# Mutating a nanobody against a DUF2442 protein

The target is a DUF2442 domain-containing protein from Desulfosporosinus: MIPPKVKEVVATNDYSLIVTFDNAVIKQYNMQNMIQHPRFLSLKNKALFMTVKVEMGGYGVSWDSEIDLSENELWTQGIEM

The starting nanobody, numbered sequentially along its chain: QVQLVESGGGSVQPGESLRLSCQASGRAVRDLSMAWYRQAPGKQRELVARILRDGEPLYGDSAWGRFTISRDNTRNTVYLQMTSLNVEDTAVYYCNGIYLDLGGPRGAYQYWGRGTQVTVSS

Predicted starting complex, target first:
């Protein structure tokens, strides 16, 4: 199964992403554990975390050129709202 | 307090059409991610359609091009136009709204209506 593409993402103050996919499903993806890992440590800066945006084509979301999450990760590990 | 009230459900024969309405109060529908879900007896609630804050409609698999979601900001109402109804469309249809509060402590608030019954039978 090919995961749906990301249509919209919103970051919350409690370190979640609210992700709307192009099949209309909306999921919450909790990042509180992820920001403890070396790859994501800079996201403890909440101002940076809140800048998340959808990648071109909906293949994921990113905060900068080095920090991203794929649509597959968001789809498979997100919790449907 | 946000309240969502559905109407327009009823009993129809296969092939007929219905339009459901969801009247919102407490917040403007243009500020919400609004959706229709449905739940048939013994099944999980499933997404039917969503309309984004910018007005873009998105559809779940069950719509199959037969359903259209729309929004009237003046009446603060979201609609689901259903055509070519069949028996498998029999369900309680629920209006859903999500407020994305970017600056708030929770980030998102979710609201549900009580539902409206749609029955398709010959």
């Amino acid at each position: 199964m090919i995961p749906p593409k990301v249509k919209e993402v919103v970051a919350t103050n409690d370190y979640s992403l609210i992700v709307t996919f192009d099949n209309a499903v909306i999921k919450q993806y909790n990042m509180q554990n992820m920001i403890q890992h070396p790859r994501f440590l800079s996201l403890k800066n909440k101002a940076l975390f809140m800048t998340v945006k959808v990648e071109m084509g909906g293949y994921g979301v990113s905060w900068d050129s080095e920090i991203d999450l794929s649509e597959n990760e968001l789809w498979t590990q997100g919790i449907e709202m | 307090q946000v309240q969502l009230v559905e109407s327009g459900g009823g009993s129809v024969q296969p092939g007929e059409s219905l339009r459901l309405s969801c009247q919102a109060s407490g917040r403007a529908v243009r500020d919400l991610s609004m959706a229709w879900y449905r739940q048939a007896p013994g099944k999980q609630r499933e997404l039917v359609a969503r309309i984004l804050r910018d007005g873009e409609p998105l559809y779940g698999d069950s719509a199959w091009g037969r359903f259209t979601i729309s929004r009237d900001n003046t009446r603060n109402t979201v609609y689901l136009q259903m055509t070519s109804l069949n028996v498998e469309d029999t369900a309680v249809y629920y209006c859903n709204g999500i407020y994305l509060d970017l600056g708030g402590p929770r980030g998102a608030y979710q609201y549900w209506g009580r539902g409206t019954q749609v029955t398709v039978s010959s």

All structures and binding outcomes here were computed, not measured.

## Step 1: P105G and G107E

The predicted binding outlook for P105G with G107E was neutral, so the starting design remained the incumbent. In the binder's CDR3, Pro105 had only grazed target Asn13 and Asp14. Gly105 made a backbone hydrogen bond to Asn13, and neighbouring Arg106 gained bonds to target Ala11 and Asn13. Glu107 found no lasting partner. The extra bonds brought no clear benefit, perhaps because losing proline loosened the loop.

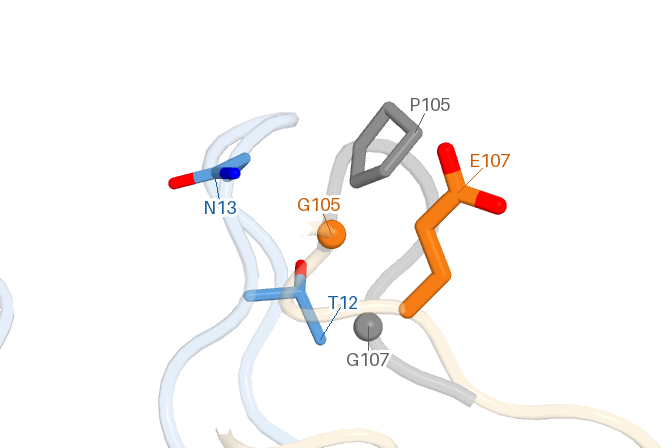
P105G and G107E near target Thr12 and Asn13, with old side chains gray, new ones orange and target residues blue. These views use one predicted model apiece and draw its polar contacts as dashes; the discussion ignores those that don't recur across predictions.

## Step 2: I98E and G104F

Together, I98E and G104F made the binder's predicted binding far worse, and its placement became uncertain. In CDR3, Ile98 had rested on target Ile26 and Met81, while Gly104's backbone bonded to target Asn13. Charge on that greasy patch could be costly, as could a bulky ring in the loop.

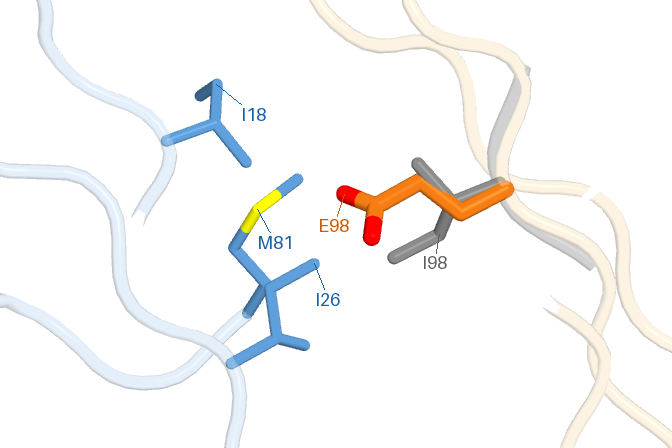
I98E laid onto the incumbent's pose, beside target Ile18, Ile26 and Met81.

## Step 3: L52I and L58I

With L52I and L58I, the binder was expected to bind less avidly than the incumbent. In CDR2, Leu58 had leaned on target Lys7 and Ala24, and Leu52 had brushed target Lys7, Glu8 and Thr20. The variant had no reliable pose. Isoleucine branches closer to the backbone than leucine, so shape may have mattered.

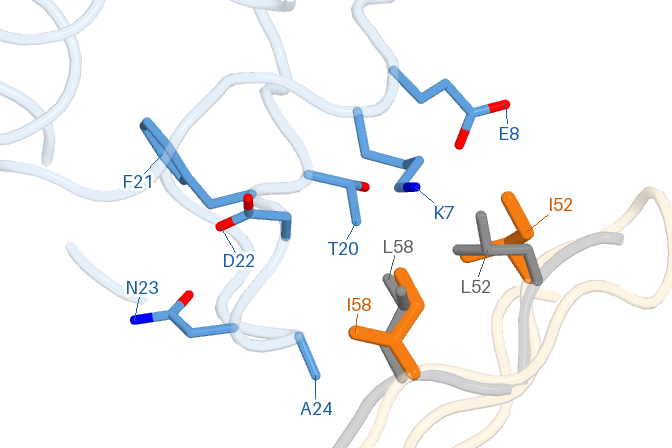
L52I and L58I near target Lys7, Glu8, Thr20 and Ala24.

## Step 4: L100E and A108G

L100E plus A108G was a large predicted loss for binding. The binder's Leu100 had covered target Val10 and Ile18, with Ala108 also touching Ile18. No dependable complex emerged, plausibly because these CDR3 mutations took away nonpolar cover and added a charge.

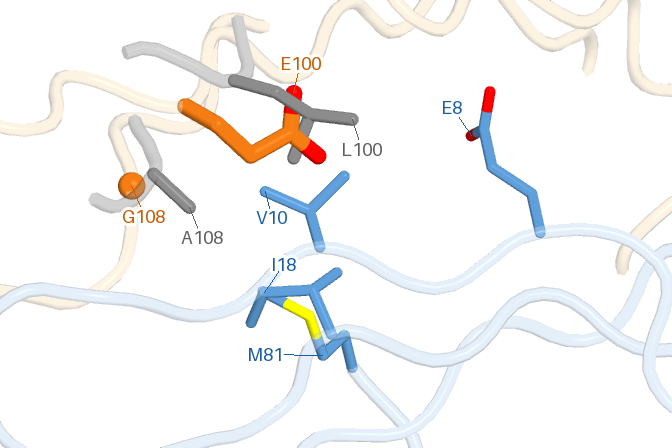
L100E and A108G near target Val10 and Ile18.

## Step 5: I98Y and P105K

I98Y and P105K sharply weakened predicted binding and left the pose unresolved. Tyrosine may have been too large for the binder's Ile98 site against target Ile26 and Met81, though lysine replacing the rigid proline could also have unsettled CDR3.

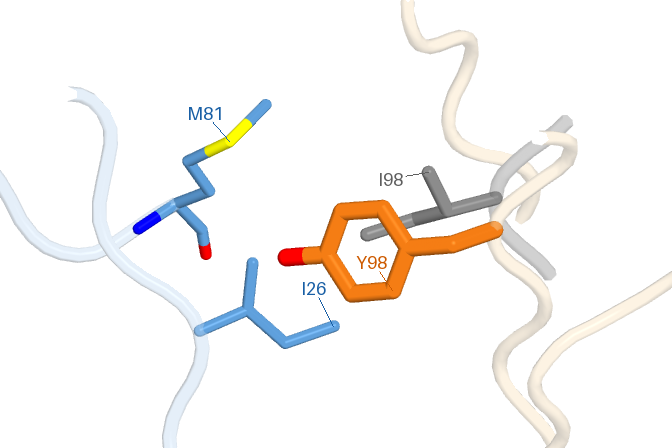
I98Y beside target Ile26 and Met81.

## Step 6: R50K and L52I

The variant with R50K and L52I was predicted to be strongly affinity-lowering. Arg50, in CDR2, had hydrogen-bonded to the backbone of target Ala24 and lain against Ala24 and Ile26. Lysine keeps the charge but lacks arginine's reach and flat bonding group. However, the variant could not be placed reliably, and L52I may have contributed.

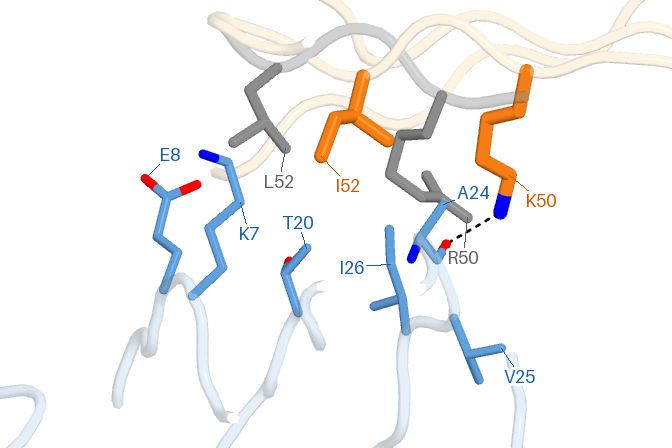
R50K and L52I near target Thr20, Ala24 and Ile26.

## Step 7: L52Y and Y59R

For L52Y with Y59R, the computed outlook was strongly negative. Both CDR2 residues had made only glancing contact, Tyr59 with target Asn23 and Ala24, yet no convincing pose remained. Those light contacts did not explain so large a drop.

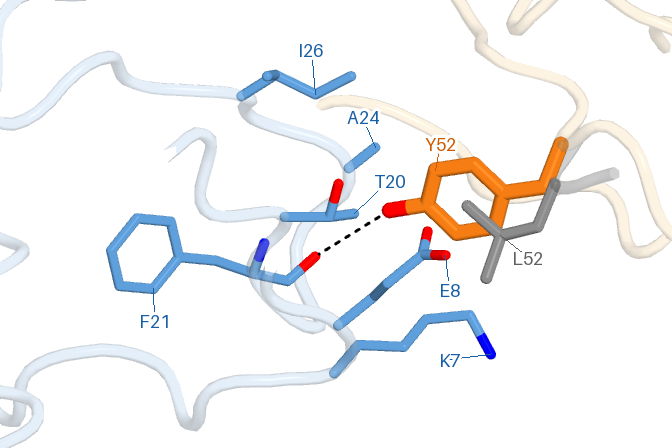
L52Y near target Lys7, Glu8 and Thr20.

## Step 8: L58V and A108F

L58V and A108F made the binder a far poorer predicted partner, with no settled pose. Valine may have fallen short of target Lys7 and Ala24, which the binder's Leu58 had reached. Phenylalanine may have crowded target Ile18, where a small alanine had fitted.

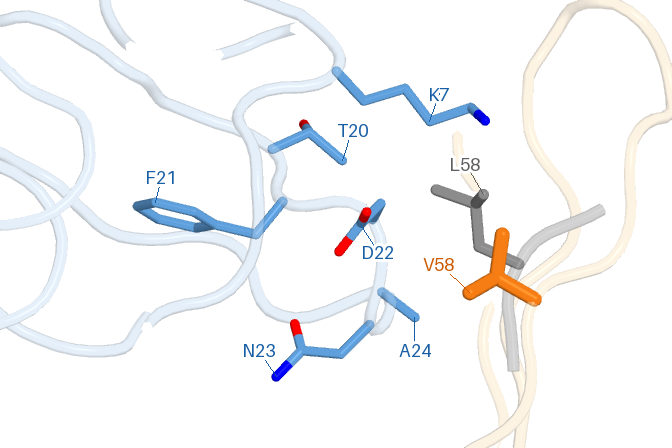
L58V near target Lys7, Asp22 and Ala24.

## Step 9: L100F and P105N

Carrying L100F and P105N, the binder was expected to bind more avidly, and it became the incumbent. Phe100 kept leucine's contacts with target Val10 and Ile18, where its broad ring may have covered the nonpolar strand surface more fully. Asn105 only brushed target Asn13.

Elsewhere in CDR3, Arg106 gained a backbone-to-backbone bond with Asn13 and packing against target Met50, while Leu102 left Val10. Either mutation, or both, could have produced the gain.

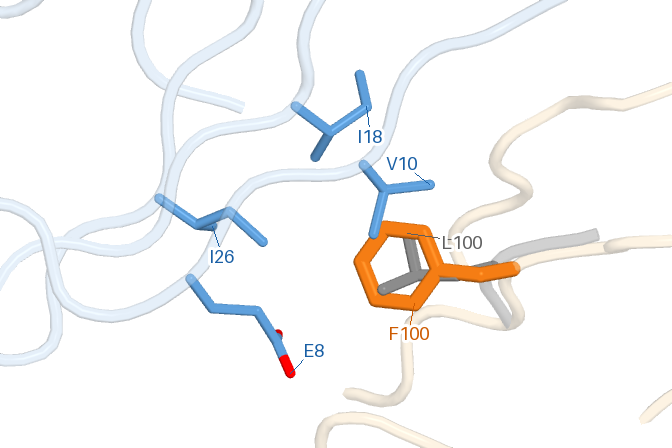
L100F beside target Val10 and Ile18.

## Step 10: A108T and Q110K

A108T with Q110K was a predicted loss for binding. In CDR3, Thr108 still touched target Ile18, and Lys110 settled against target Met81, which glutamine had only skimmed. The binder's Leu52 also gained packing on target Thr20, and its Asn105 bonded to target Asn13. These added contacts left the decline unexplained.

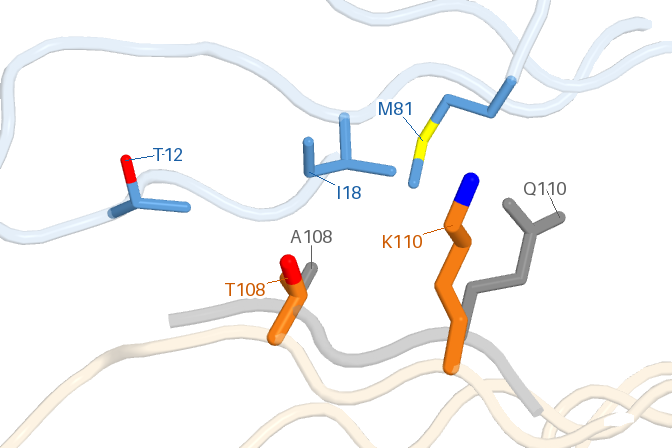
A108T and Q110K near target Thr12, Ile18 and Met81.

## Step 11: R53Y and Q110L

R53Y and Q110L greatly weakened modelled binding, leaving no trustworthy pose. The binder's Arg53, in CDR2, had formed a salt bridge with target Glu8, which uncharged tyrosine cannot reproduce. That was a plausible cause, although Q110L was not tested alone.

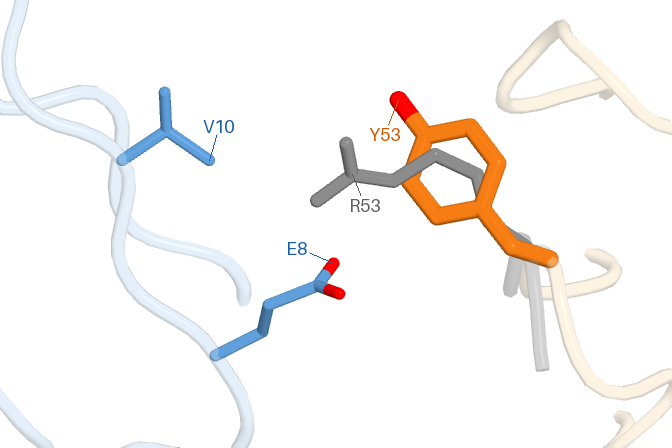
R53Y near target Glu8 and Val10.

## Step 12: R50L and G107L

Prediction marked the R50L and G107L variant as strongly affinity-lowering. The binder's Leu50 preserved packing on target Ala24 and Ile26 but lost arginine's hydrogen bond. In CDR3, Leu107 met target Asn13 and Asp14, and Asn105 gained a bond to Asn13 as Gly104 lost one. Packing alone may not have sufficed at binder position 50, though leucine also suited the polar target loop poorly.

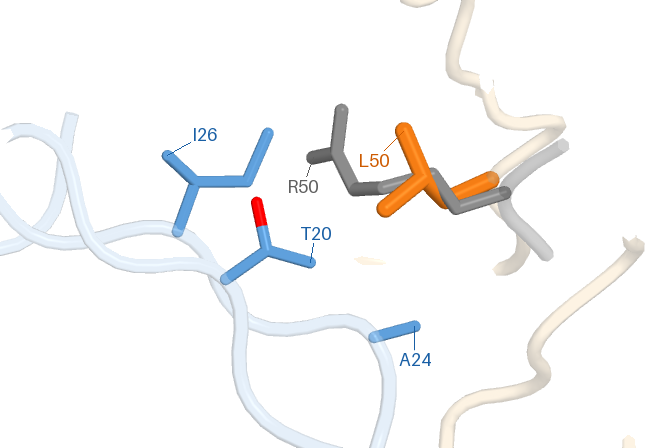
R50L beside target Thr20, Ala24 and Ile26.

## Step 13: R106H and G107E

The predicted outlook for R106H with G107E was positive, and this variant took over as incumbent. The binder's His106 retained the backbone bond to target Asn13 and the contact with target Met50, while trading packing on target Thr12 for Asn13. Its compact ring may have fitted there better.

Still, the contacts explained the gain poorly. The binder's Glu107 sat near the like-charged target Asp14, its Gly104 lost the Asn13 bond, and its Ala108 eased off target Ile18.

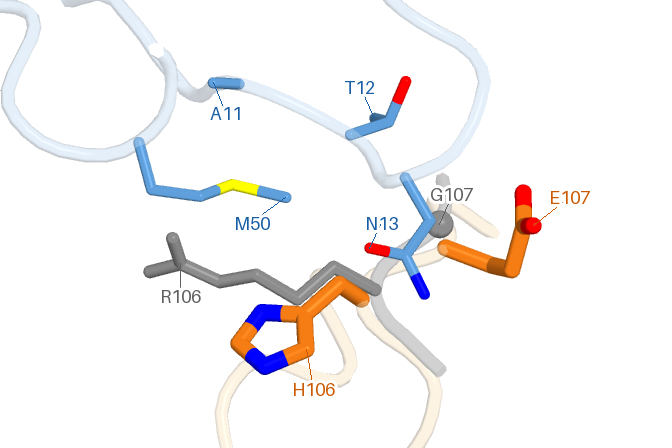
R106H and G107E near target Thr12, Asn13 and Met50.

## Step 14: F100R and Q110L

F100R and Q110L made the binder's expected binding much worse, and no reliable pose was found. Arginine put charge where the binder's Phe100 had covered target Val10 and Ile18. As with glutamate in step 4, that probably suited the patch badly, but Q110L had now appeared in two steep declines.

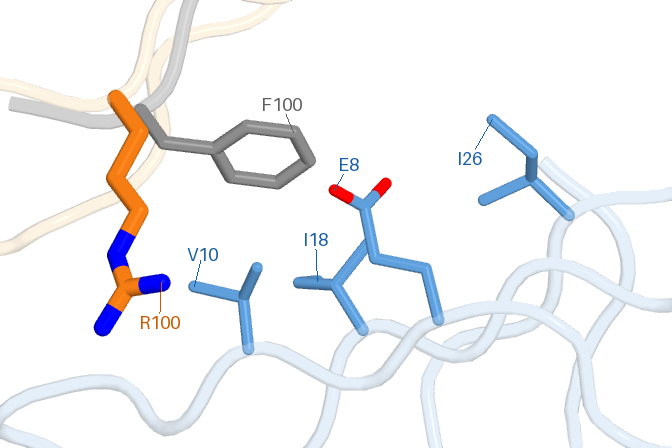
F100R near target Glu8, Val10 and Ile18.

## Step 15: Y59F and I98L

With Y59F and I98L, the binder was predicted to bind less avidly than the incumbent. Its Phe59 brushed target Asn23 and Ala24 just as tyrosine had. Its Leu98 kept target Ile26 but lost Met81, and its Arg50 stopped packing against Ala24. Isoleucine's particular shape may have been what bridged Ile26 and Met81.

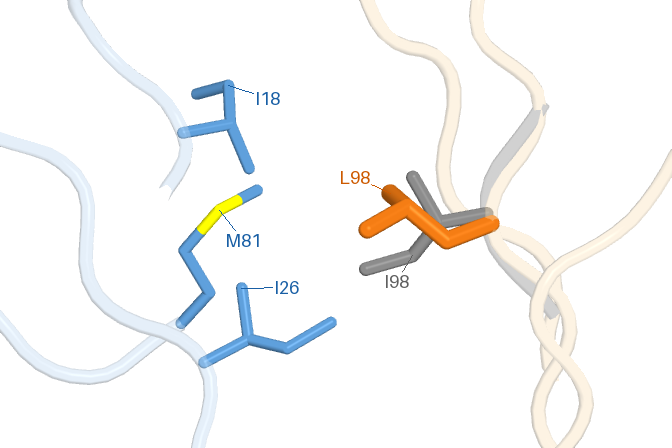
I98L beside target Ile26 and Met81.

## Step 16: Y59L and A108D

Y59L plus A108D was a large computed loss for binding. Neither new binder residue held a target contact, whereas tyrosine had grazed target Asn23 and Ala24, and alanine target Thr12 and Ile18. CDR3 also rearranged: His106 gave up its Asn13 backbone bond and Met50 packing for a bond to target Asp14, while Gly104 bonded to Asn13 and Asn105 met Asp14. Aspartate beside nonpolar Ile18 may have prompted the shift.

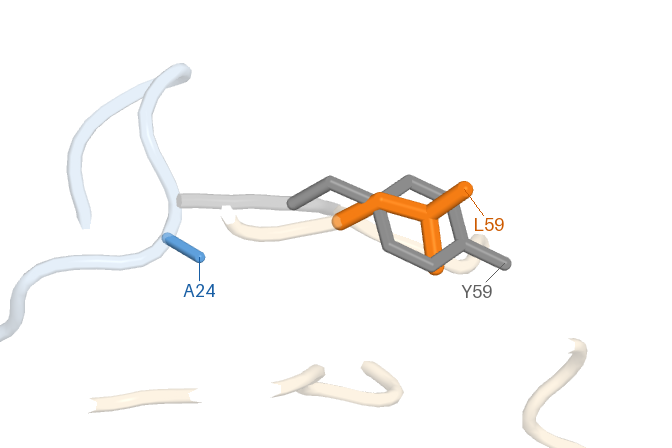
Y59L near target Ala24.

## Step 17: E107G and A108Q

E107G and A108Q weakened predicted binding, so the incumbent stayed. The binder's Gly107 removed the like-charge pairing with target Asp14, and its Gln108 packed against target Ile18. Binder Leu52 and His106 also gained contacts with target Thr20 and Thr12, respectively. These apparently helpful changes did not account for the result.

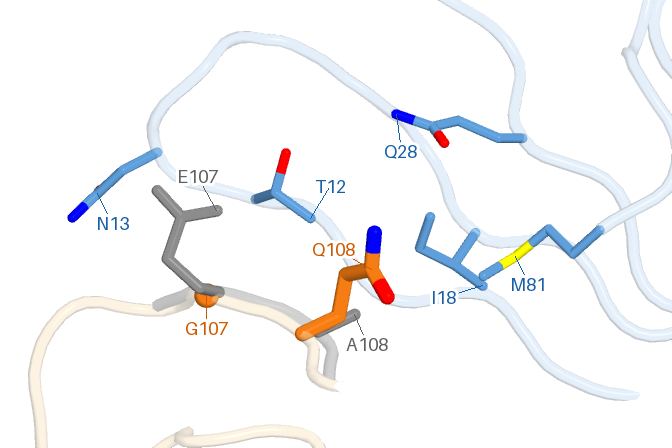
E107G and A108Q near target Thr12, Asn13 and Ile18.

## The resulting design

The best design came from step 13 and carried L100F, P105N, R106H and G107E. It was predicted to bind far better than the start, with a confidently modelled interface.

Its sequence: QVQLVESGGGSVQPGESLRLSCQASGRAVRDLSMAWYRQAPGKQRELVARILRDGEPLYGDSAWGRFTISRDNTRNTVYLQMTSLNVEDTAVYYCNGIYFDLGGNHEAYQYWGRGTQVTVSS

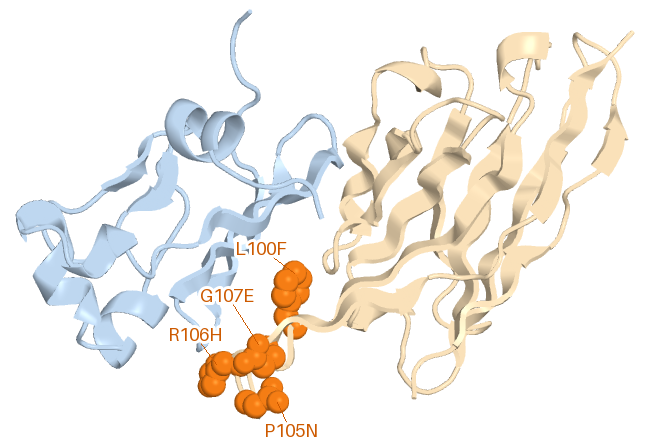
The final complex, with the target pale blue, the binder pale orange and side chains that differ from the start as orange spheres.

## What this target wants

The predictions favored nonpolar cover for the target's strands: binder Phe100 on Val10 and Ile18, Ile98 across Ile26 and Met81, Leu58 on Lys7, Asp22 and Ala24, and framework Leu47 on Ala24 and Val25.

They also favored keeping CDR2's polar anchors: Arg50 bonded to the backbone of target Ala24, Arg53 paired with target Glu8, and Glu56 with target Lys7. In CDR3, Asn105 and His106 held target Asn13 through backbone bonds, with His106 also reaching target Met50. Binder Glu107 was tolerated near target Asp14, but never shown to help alone.

Because mutations came in pairs, individual blame remained uncertain. Even so, the predictions argued against charge at binder positions 98 and 100, replacing its Arg50, Arg53 or small Ala108, and assuming that similar side chains can stand in for its Leu52, Leu58 or Ile98.